# Designing an antibody Fv against an Oceanidesulfovibrio monooxygenase

The target is antibiotic biosynthesis monooxygenase from Oceanidesulfovibrio: MVMSDDAVIVLAMLTFKNGLPREVRDFLPELVAKTRAEAGCIRYVPHLPSENDSKLYFHEEWENATALEKHAASEHLKKFRELAAPHLVDGKSDVTLWRAIA

The starting Fv, with heavy (HC) and light (LC) chains each numbered sequentially: VH: QVQLPESGPRLVKPSETLSLTCSVSGESIDLDYQKWTWIRQHPGKGLEWIGNILYWWLTVYSPSLKTRLTISIDTSKNQFYLRLNSATAADTAVYYCARRETKFEDDDDTMTVKVVWGQGTTVTVSS VL: DIVMTQSPLSLPVTPGEPASISCRSSQSLLESNGHNRLDWYLQKPGQSPQLLIYLGSNRFSGVPDRFSGSGSGTYFTLKISRVEAEDVGVYYCMQATLLLSTFGQGTKVEIK

Predicted starting complex, target first:
């Protein structure tokens, strides 16, 4: 009788060269709406720092690894990456996997 | 045909950094669909997963190695890298890179998987 | 975290007869979507490992149908319905829950 918690927590930080680009900001509602509609999406919330718009921080929770894998291959995330990539410091994002401690 | 030749020094001295390159040929690295993995095999022993880079540069390391381990990818050079700091004799092994590609069919739960392994490269850590 | 235990570790076989290898995990590999995050690999002598079965029971392209995977949760079985000489090597189960992976110790299959 072991039911492990297989939820996947992702924290993703994007740092922009010149603040949050308008084309990225304009696409965020579509990205979030389509992502939250994906099977297995438990949480998907972009955040800005309280004092600036130089970073975009996603707090994500997925029911399992397969749900995250499907999200990674989605057309809406691909479009977001294409829009964001030219504006990212070093052309990449900082994505890490987490588990709940409490 | 996708090929994943591994390369790097065959002999590494204790306390030095073990560095390997997986040069990808035949296809481009595509992190939208691909998981890139390092695995090693000690002499006479089984396979040991080391770590992978997943979609969007998500990096996951083996807990036993994570304090010494860096895995990275350079899509412009089509190369996948392993760095293992502070090498010891216990790091002597054959090192493999591998790619797993997962594509989902139109329904929600059917997926197609492709896996390619390199031929492996032997690294000896010895004084 | 997740310990994978294979049994047996050595399996001498007679060609033409069935063979069975088990793999037990210290935690369930069953996802809420019904998939089991468990793969089976074969490493033939002198070769790189090759995928046989993915997600518990799906036969990889090109793998003969004499290979089958079954089980769920914490207990999995790889079966070879009729062993052939080319099937010798070391068989590994591997788990990939939470995007981490762990191999079992391996089962060496050889002709007796």
């Amino acid at each position: 009788m072991v039911m492990s918690d297989d939820a996947v927590i992702v924290l993703a930080m994007l740092t922009f060269k010149n603040g949050l680009p308008r084309e990225v900001r304009d696409f965020l509602p579509e990205l979030v709406a389509k992502t939250r509609a994906e099977a297995g999406c438990i949480r998907y919330v972009p955040h800005l720092p309280s004092e600036n718009d130089s970073k975009l921080y996603f707090h994500e929770e997925w029911e399992n690894a397969t749900a995250l894998e499907k999200h990674a291959a989605s057309e809406h995330l691909k479009k977001f990456r294409e829009l964001a990539a030219p504006h990212l410091v070093d052309g990449k994002s900082d994505v890490t996997l987490w588990r709940a401690i409490a | 045909q996708v090929q994943l030749p591994e390369s790097g020094p065959r002999l590494v001295k204790p306390s030095e950094t073990l560095s390997l390159t997986c040069s990808v040929s035949g296809e481009s690295i595509d992190l939208d669909y691909q998981k890139w993995t390092w695995i090693r095999q000690h002499p006479g022993k089984g396979l040991e997963w080391i770590g992978n880079i997943l979609y969007w540069w998500l990096t996951v390391y083996s807990p036993s190695l994570k304090t010494r381990l860096t895995i990275s990818i350079d899509t412009s050079k089509n190369q996948f890298y392993l760095r293992l700091n502070s090498a010891t004799a216990a790091d002597t092994a054959v090192y493999y890179c591998a790619r797993r590609e997962t594509k989902f069919e139109d329904d929600d739960d059917t997926m197609t998987v492709k896996v390619v392994w390199g031929q492996g490269t032997t690294v000896t850590v010895s004084s | 975290d997740i310990v994978m235990t294979q049994s047996p570790l050595s399996l001498p076989v007679t060609p033409g007869e069935p063979a069975s290898i088990s793999c037990r995990s210290s935690q369930s590999l069953l996802e809420s979507n019904g998939h089991n995050r468990l793969d089976w690999y074969l490493q033939k002598p002198g070769q790189s490992p090759q995928l046989l079965i993915y997600l518990g029971s799906n036969r990889f392209s090109g793998v003969p149908d004499r290979f089958s995977g079954s089980g769920s949760g914490t207990y999995f079985t790889l079966k070879i319905s009729r062993v052939e000489a080319e099937d010798v090597g070391v068989y590994y189960c591997m788990q990939a829950t939470l995007l981490l992976s762990t191999f079992g110790q391996g089962t060496k299959v050889e002709i007796k």

All structures, and all verdicts on whether a change helps, harms or preserves binding, are computed rather than measured.

## Trial 1: LC E31D/R37F

In this binder, LC E31D/R37F sharply reduces predicted binding. LC E31 starts out hydrogen-bonded to the backbone of target A65 and T66 and to the T66 side chain. LC R37 also bonds to T66 and forms a salt bridge with target E69.

The variant cannot be placed reliably on the target. A shorter acid may not reach, and phenylalanine cannot replace arginine's polar bonds, but the two effects are not separated. The starting design remains the incumbent, the best so far.

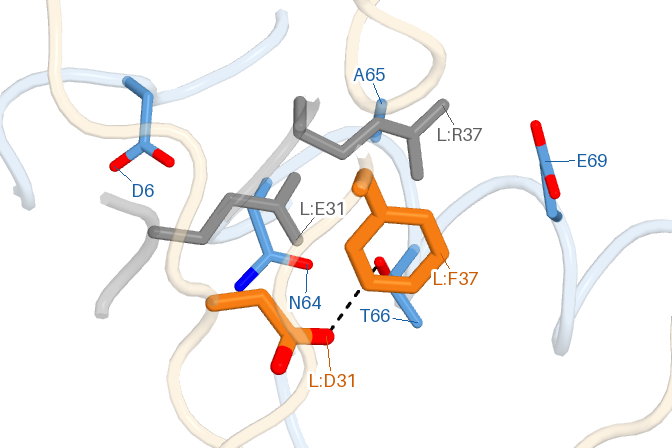
LC E31D/R37F near target D6, N64, A65, T66 and E69, with old side chains gray, new ones orange and target residues blue. Only one of the repeated predictions is pictured each time, with dashes for its possible hydrogen bonds; only those that persist from model to model count as bonds in the text.

## Trial 2: LC N33S

The binder bearing LC N33S is predicted to stick to the target better than the incumbent. Asparagine only grazes target N64 and T66, whereas serine rests against T66 and hydrogen-bonds to it. The small hydroxyl side chain probably fits this spot more closely. The change is carried forward.

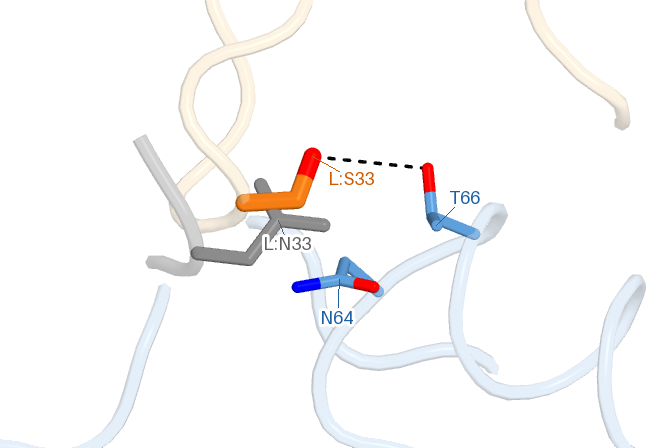
LC N33S beside target N64 and T66.

## Trial 3: HC Y55R

The computed affinity conferred by HC Y55R trails that of the incumbent. Tyrosine lies against target E69 and A72 and hydrogen-bonds to E69. Arginine contacts target L68 and A72 and forms no salt bridge with E69. An unpaired charge against nonpolar side chains is a plausible cost, and the change is dropped.

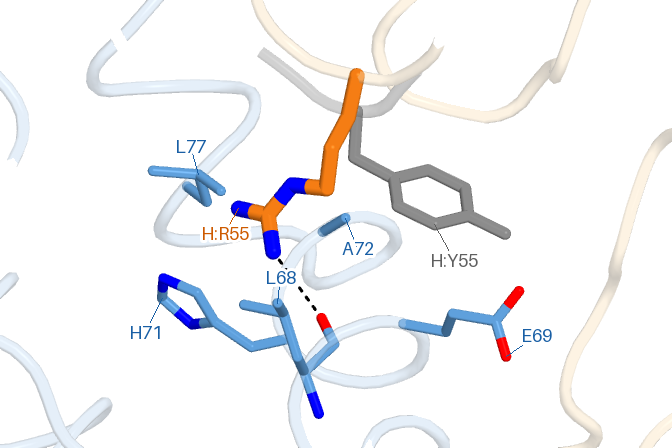
HC Y55R among target L68, E69, H71, A72 and L77.

## Trial 4: LC S33L

The binder with LC S33L underperforms the incumbent in predicted binding. Leucine gives up serine's hydrogen bond to target T66 and merely brushes N64, T66 and A67. Hydrogen bonds from HC Y55 to target E69 and from the LC S32 backbone to target D6 also disappear. The position seems to suit a small polar group, so serine stays.

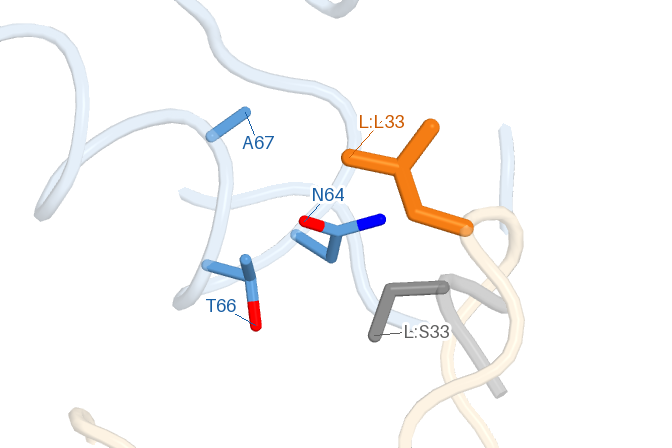
LC S33L beside target N64, T66 and A67.

## Trial 5: HC F104E

With HC F104E, the binder is expected to hold the target far more loosely. Phenylalanine lies across target T66, E69 and K70. Glutamate trades that packing for a salt bridge with K70, while LC S33 loses its hydrogen bond to T66.

Even charged residues offer nonpolar carbon for a ring to cover, and an ion pair apparently cannot repay the loss of that cover. The incumbent stands.

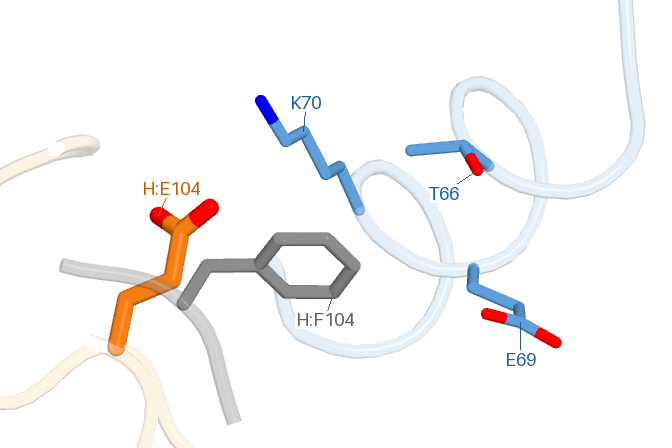
HC F104E with target T66, E69 and K70.

## Trial 6: LC S32T

Judged against the incumbent, LC S32T confers essentially no change in predicted binding. Threonine keeps the backbone hydrogen bond to target D6 and the side-chain bond to target N64, but lacks serine's side-chain bond to D6. That last bond appears dispensable. Serine is retained.

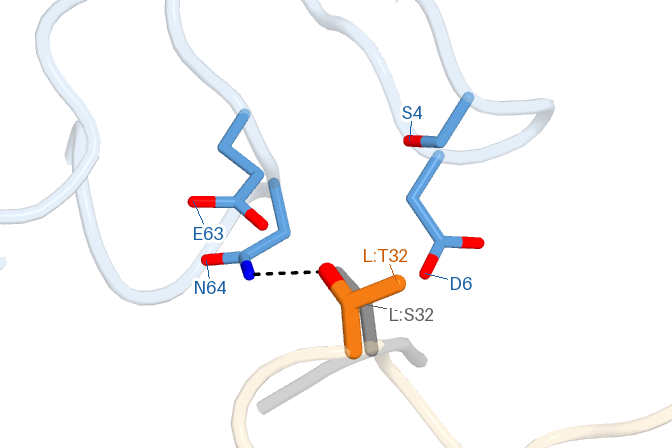
LC S32T near target S4, D6, E63 and N64.

## Trial 7: LC E31M

In this binder, LC E31M greatly reduces modelled binding. Glutamate sits against target N64 and hydrogen-bonds to both the backbone and side chain of target T66. With methionine, no trustworthy binding orientation emerges. Methionine has similar length but no carboxylate, which suggests that these polar bonds anchor the binder. Glutamate stays.

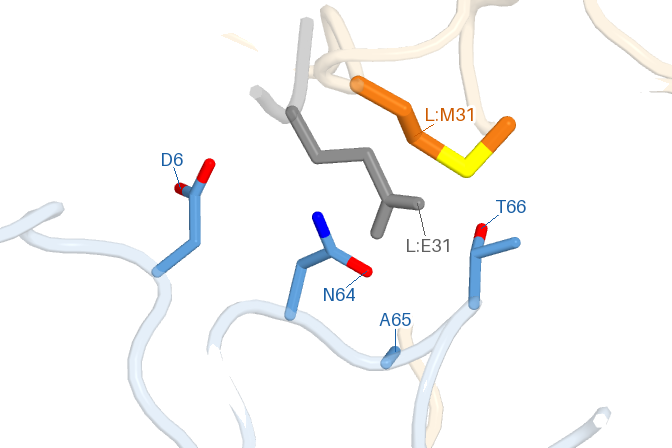
LC E31M, laid onto the earlier design's pose, with target D6, N64, A65 and T66.

## Trial 8: HC L58Q/LC S32K

The binder bearing HC L58Q/LC S32K is predicted to stick less well than the incumbent. HC L58 lies along target strand residues V95, T96 and L97. Glutamine keeps only the T96 packing and adds a hydrogen bond to the L97 backbone. LC K32 keeps its backbone bond to target D6 but loses serine's side-chain bonds to D6 and N64. Either loss could be responsible, and neither change is kept.

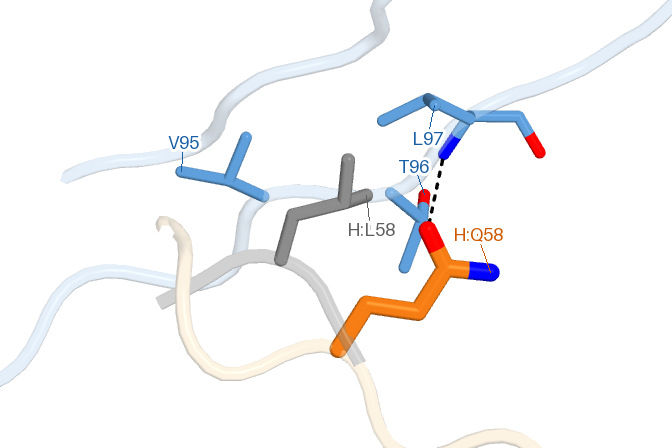
HC L58Q beside target V95, T96 and L97.

## Trial 9: HC D32G/LC H35Y

The predicted affinity conferred by HC D32G/LC H35Y exceeds that of the incumbent. HC D32 forms salt bridges with target K78 and R81; glycine instead makes a backbone-to-backbone hydrogen bond with target A73. HC W56 gains packing and a hydrogen bond at target A72, and HC D109 settles against target K70. LC Y35 contacts target T66, as histidine does.

Glycine may let the heavy chain approach the helix more closely, but neither change can be credited alone. Both are carried forward.

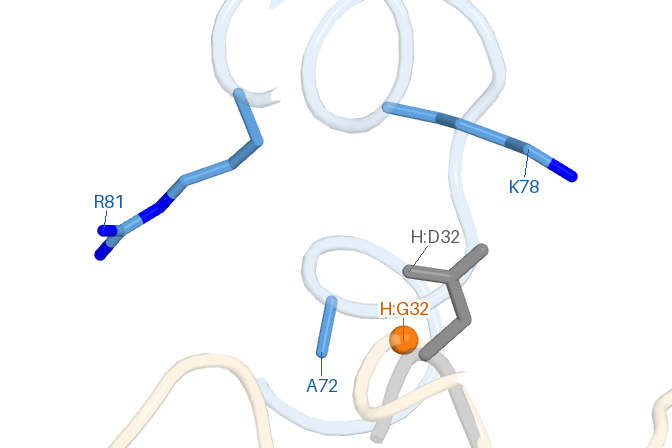
HC D32G near target A72, K78 and R81.

## Trial 10: HC W57F

The binder with HC W57F roughly matches the incumbent in computed binding. Either ring leans on target K92, so the smaller one seems sufficient. Elsewhere, gains and losses may cancel: for example, HC D30 gains a salt bridge with target R81, while HC W56 lets go of target A72. Tryptophan is retained.

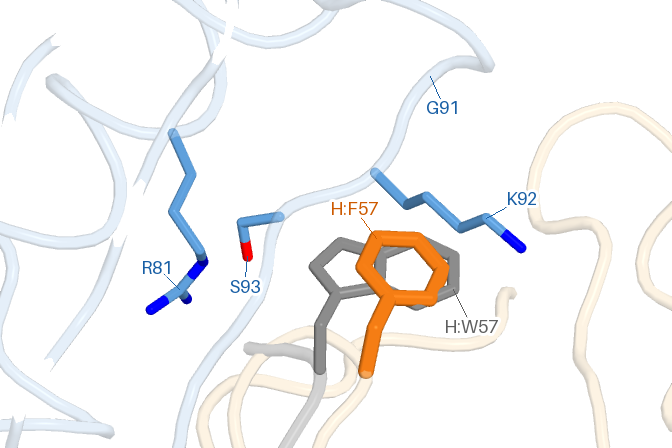
HC W57F with target R81, G91, K92 and S93.

## Trial 11: HC W56E

With HC W56E, the binder is expected to hold the target about as tightly as the incumbent. Tryptophan nestles against target A72, L77, K78 and R81 and hydrogen-bonds to the A72 backbone. Glutamate contacts target R81 and V95, forms a salt bridge with R81 and hydrogen-bonds to S93. Here polar bonds apparently compensate for lost aromatic packing. The incumbent is unchanged.

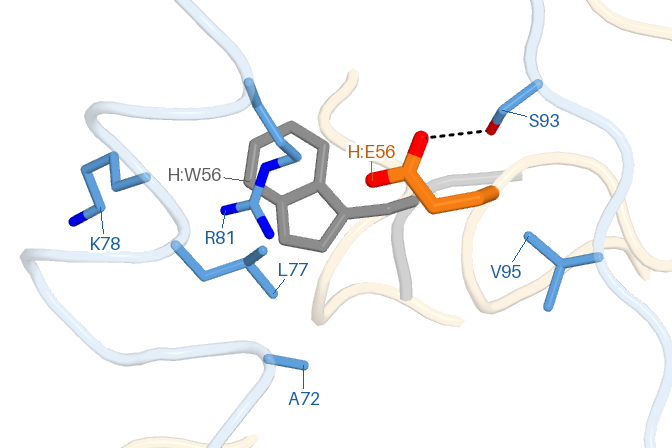
HC W56E among target A72, L77, K78, R81, S93 and V95.

## Trial 12: LC E31S/R37H

Judged against the incumbent, LC E31S/R37H confers greatly diminished predicted binding. The original pair's hydrogen bonds to target A65 and T66 vanish, along with the salt bridge to target E69. Both replacements only skim the surface, and the binder shifts position.

This fits the anchor inferred from trial 7, although the separate contribution of LC R37 is unresolved. Both changes are discarded.

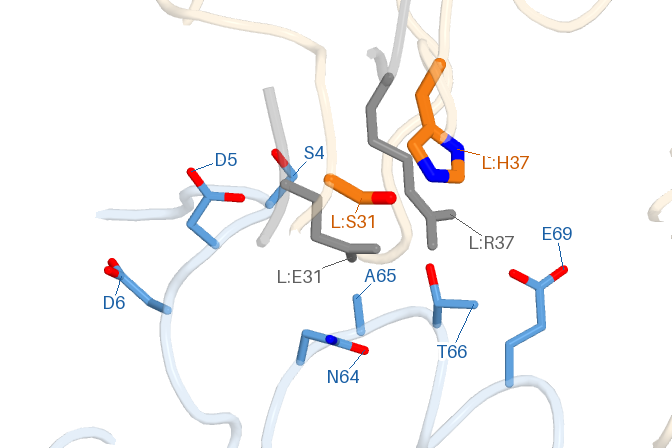
LC E31S/R37H near target S4, D5, D6, N64, A65, T66 and E69.

## Trial 13: HC Y33T

In this binder, HC Y33T boosts predicted binding. Tyrosine scarcely meets target A73, whereas threonine sits against it, though LC S32 loses its packing against target D6. A compact, branched side chain may fit this part of the helix more easily than a large ring. The change joins the incumbent.

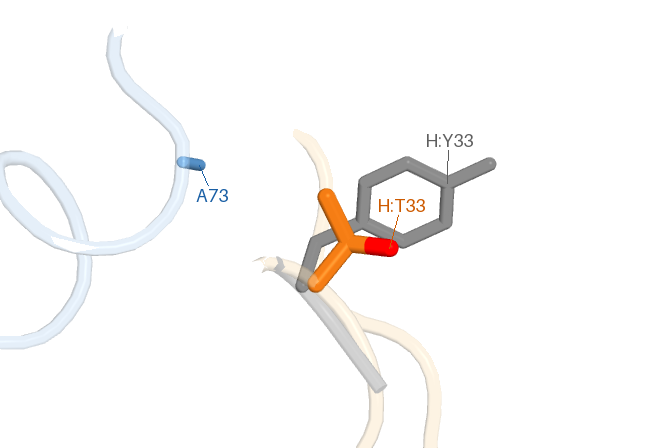
HC Y33T beside target A73.

## Trial 14: HC Y55L

The binder bearing HC Y55L is predicted to stick better than the incumbent. Tyrosine presses against target L68, E69 and A72, while leucine makes only glancing contact with L68, A72 and V95. HC W56 also loses its hydrogen bond to target A72, and HC L58 its packing against target V95 and T96. The contacts do not explain the improvement. The change is carried forward.

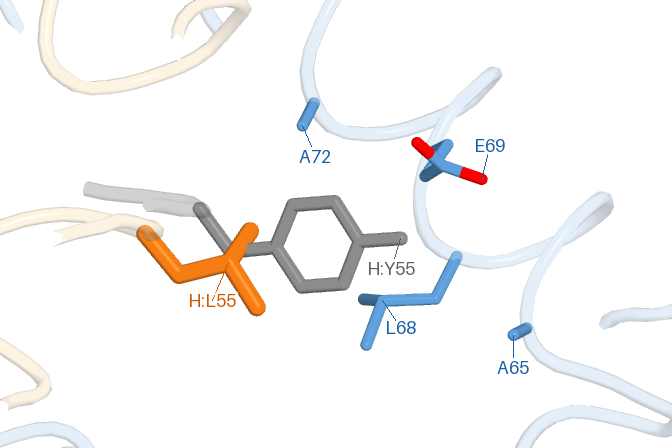
HC Y55L with target A65, L68, E69 and A72.

## Trial 15: LC Y35R

The modelled affinity conferred by LC Y35R roughly equals that of the incumbent. Tyrosine rests on target T66, which arginine hardly reaches. Among other shifts, HC L55 gains packing against target L68 and E69, while HC T102 loses its hydrogen bond to E69. These differences may offset one another. Tyrosine stays.

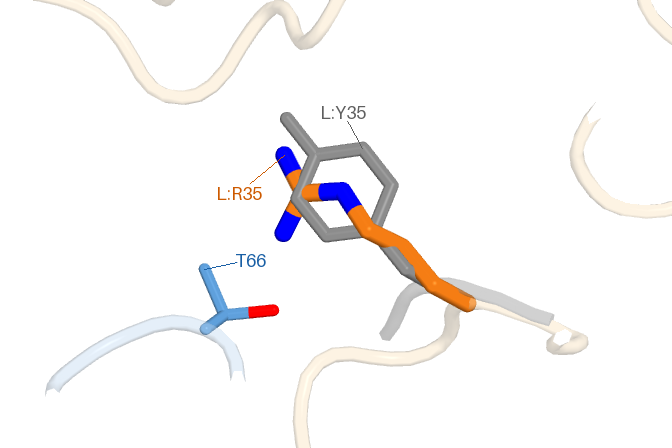
LC Y35R beside target T66.

## The final design

The best design combines HC D32G/Y33T/Y55L with LC N33S/H35Y, and its predicted binding is far better than the starting design's.

Its sequence: VH: QVQLPESGPRLVKPSETLSLTCSVSGESIDLGTQKWTWIRQHPGKGLEWIGNILLWWLTVYSPSLKTRLTISIDTSKNQFYLRLNSATAADTAVYYCARRETKFEDDDDTMTVKVVWGQGTTVTVSS VL: DIVMTQSPLSLPVTPGEPASISCRSSQSLLESSGYNRLDWYLQKPGQSPQLLIYLGSNRFSGVPDRFSGSGSGTYFTLKISRVEAEDVGVYYCMQATLLLSTFGQGTKVEIK

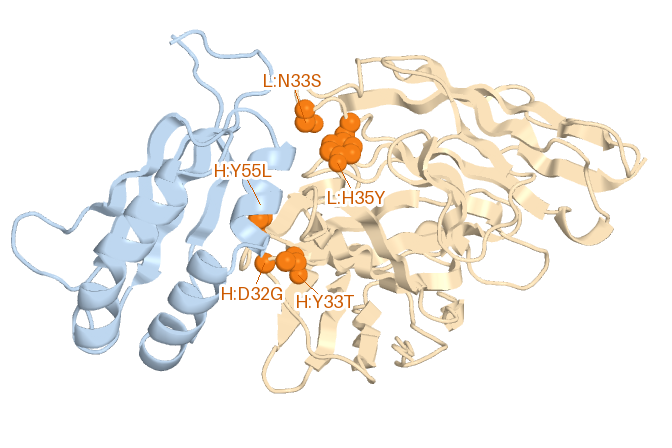
The final complex, with the target pale blue, the binder pale orange and side chains that differ from the start as orange spheres.

## What this target wants from a binder

The predictions favor a precise polar grip around target A65 and T66. Keep glutamate at LC 31, since every variant replacing it fares far worse. Keep arginine at LC 37 to pair with target E69, although it is never tested alone. Serine is preferred to asparagine or leucine at LC 33, and either serine or threonine serves at LC 32, beside target D6 and N64.

Across target T66, E69 and K70, the predictions favor phenylalanine at HC 104 over an acid. Nearby they prefer compact residues: threonine at HC 33, against target A73, and leucine rather than tyrosine or arginine at HC 55. Glycine at HC 32 and tyrosine at LC 35 are supported only as a pair, and the case for leucine at HC 58, against target L97, also rests on a double change. HC W56E, HC W57F and LC Y35R are each tolerated without gain.

Avoid stripping the light chain's polar anchor or trading the HC 104 ring for a charge. A new salt bridge alone is no assurance of tighter predicted binding.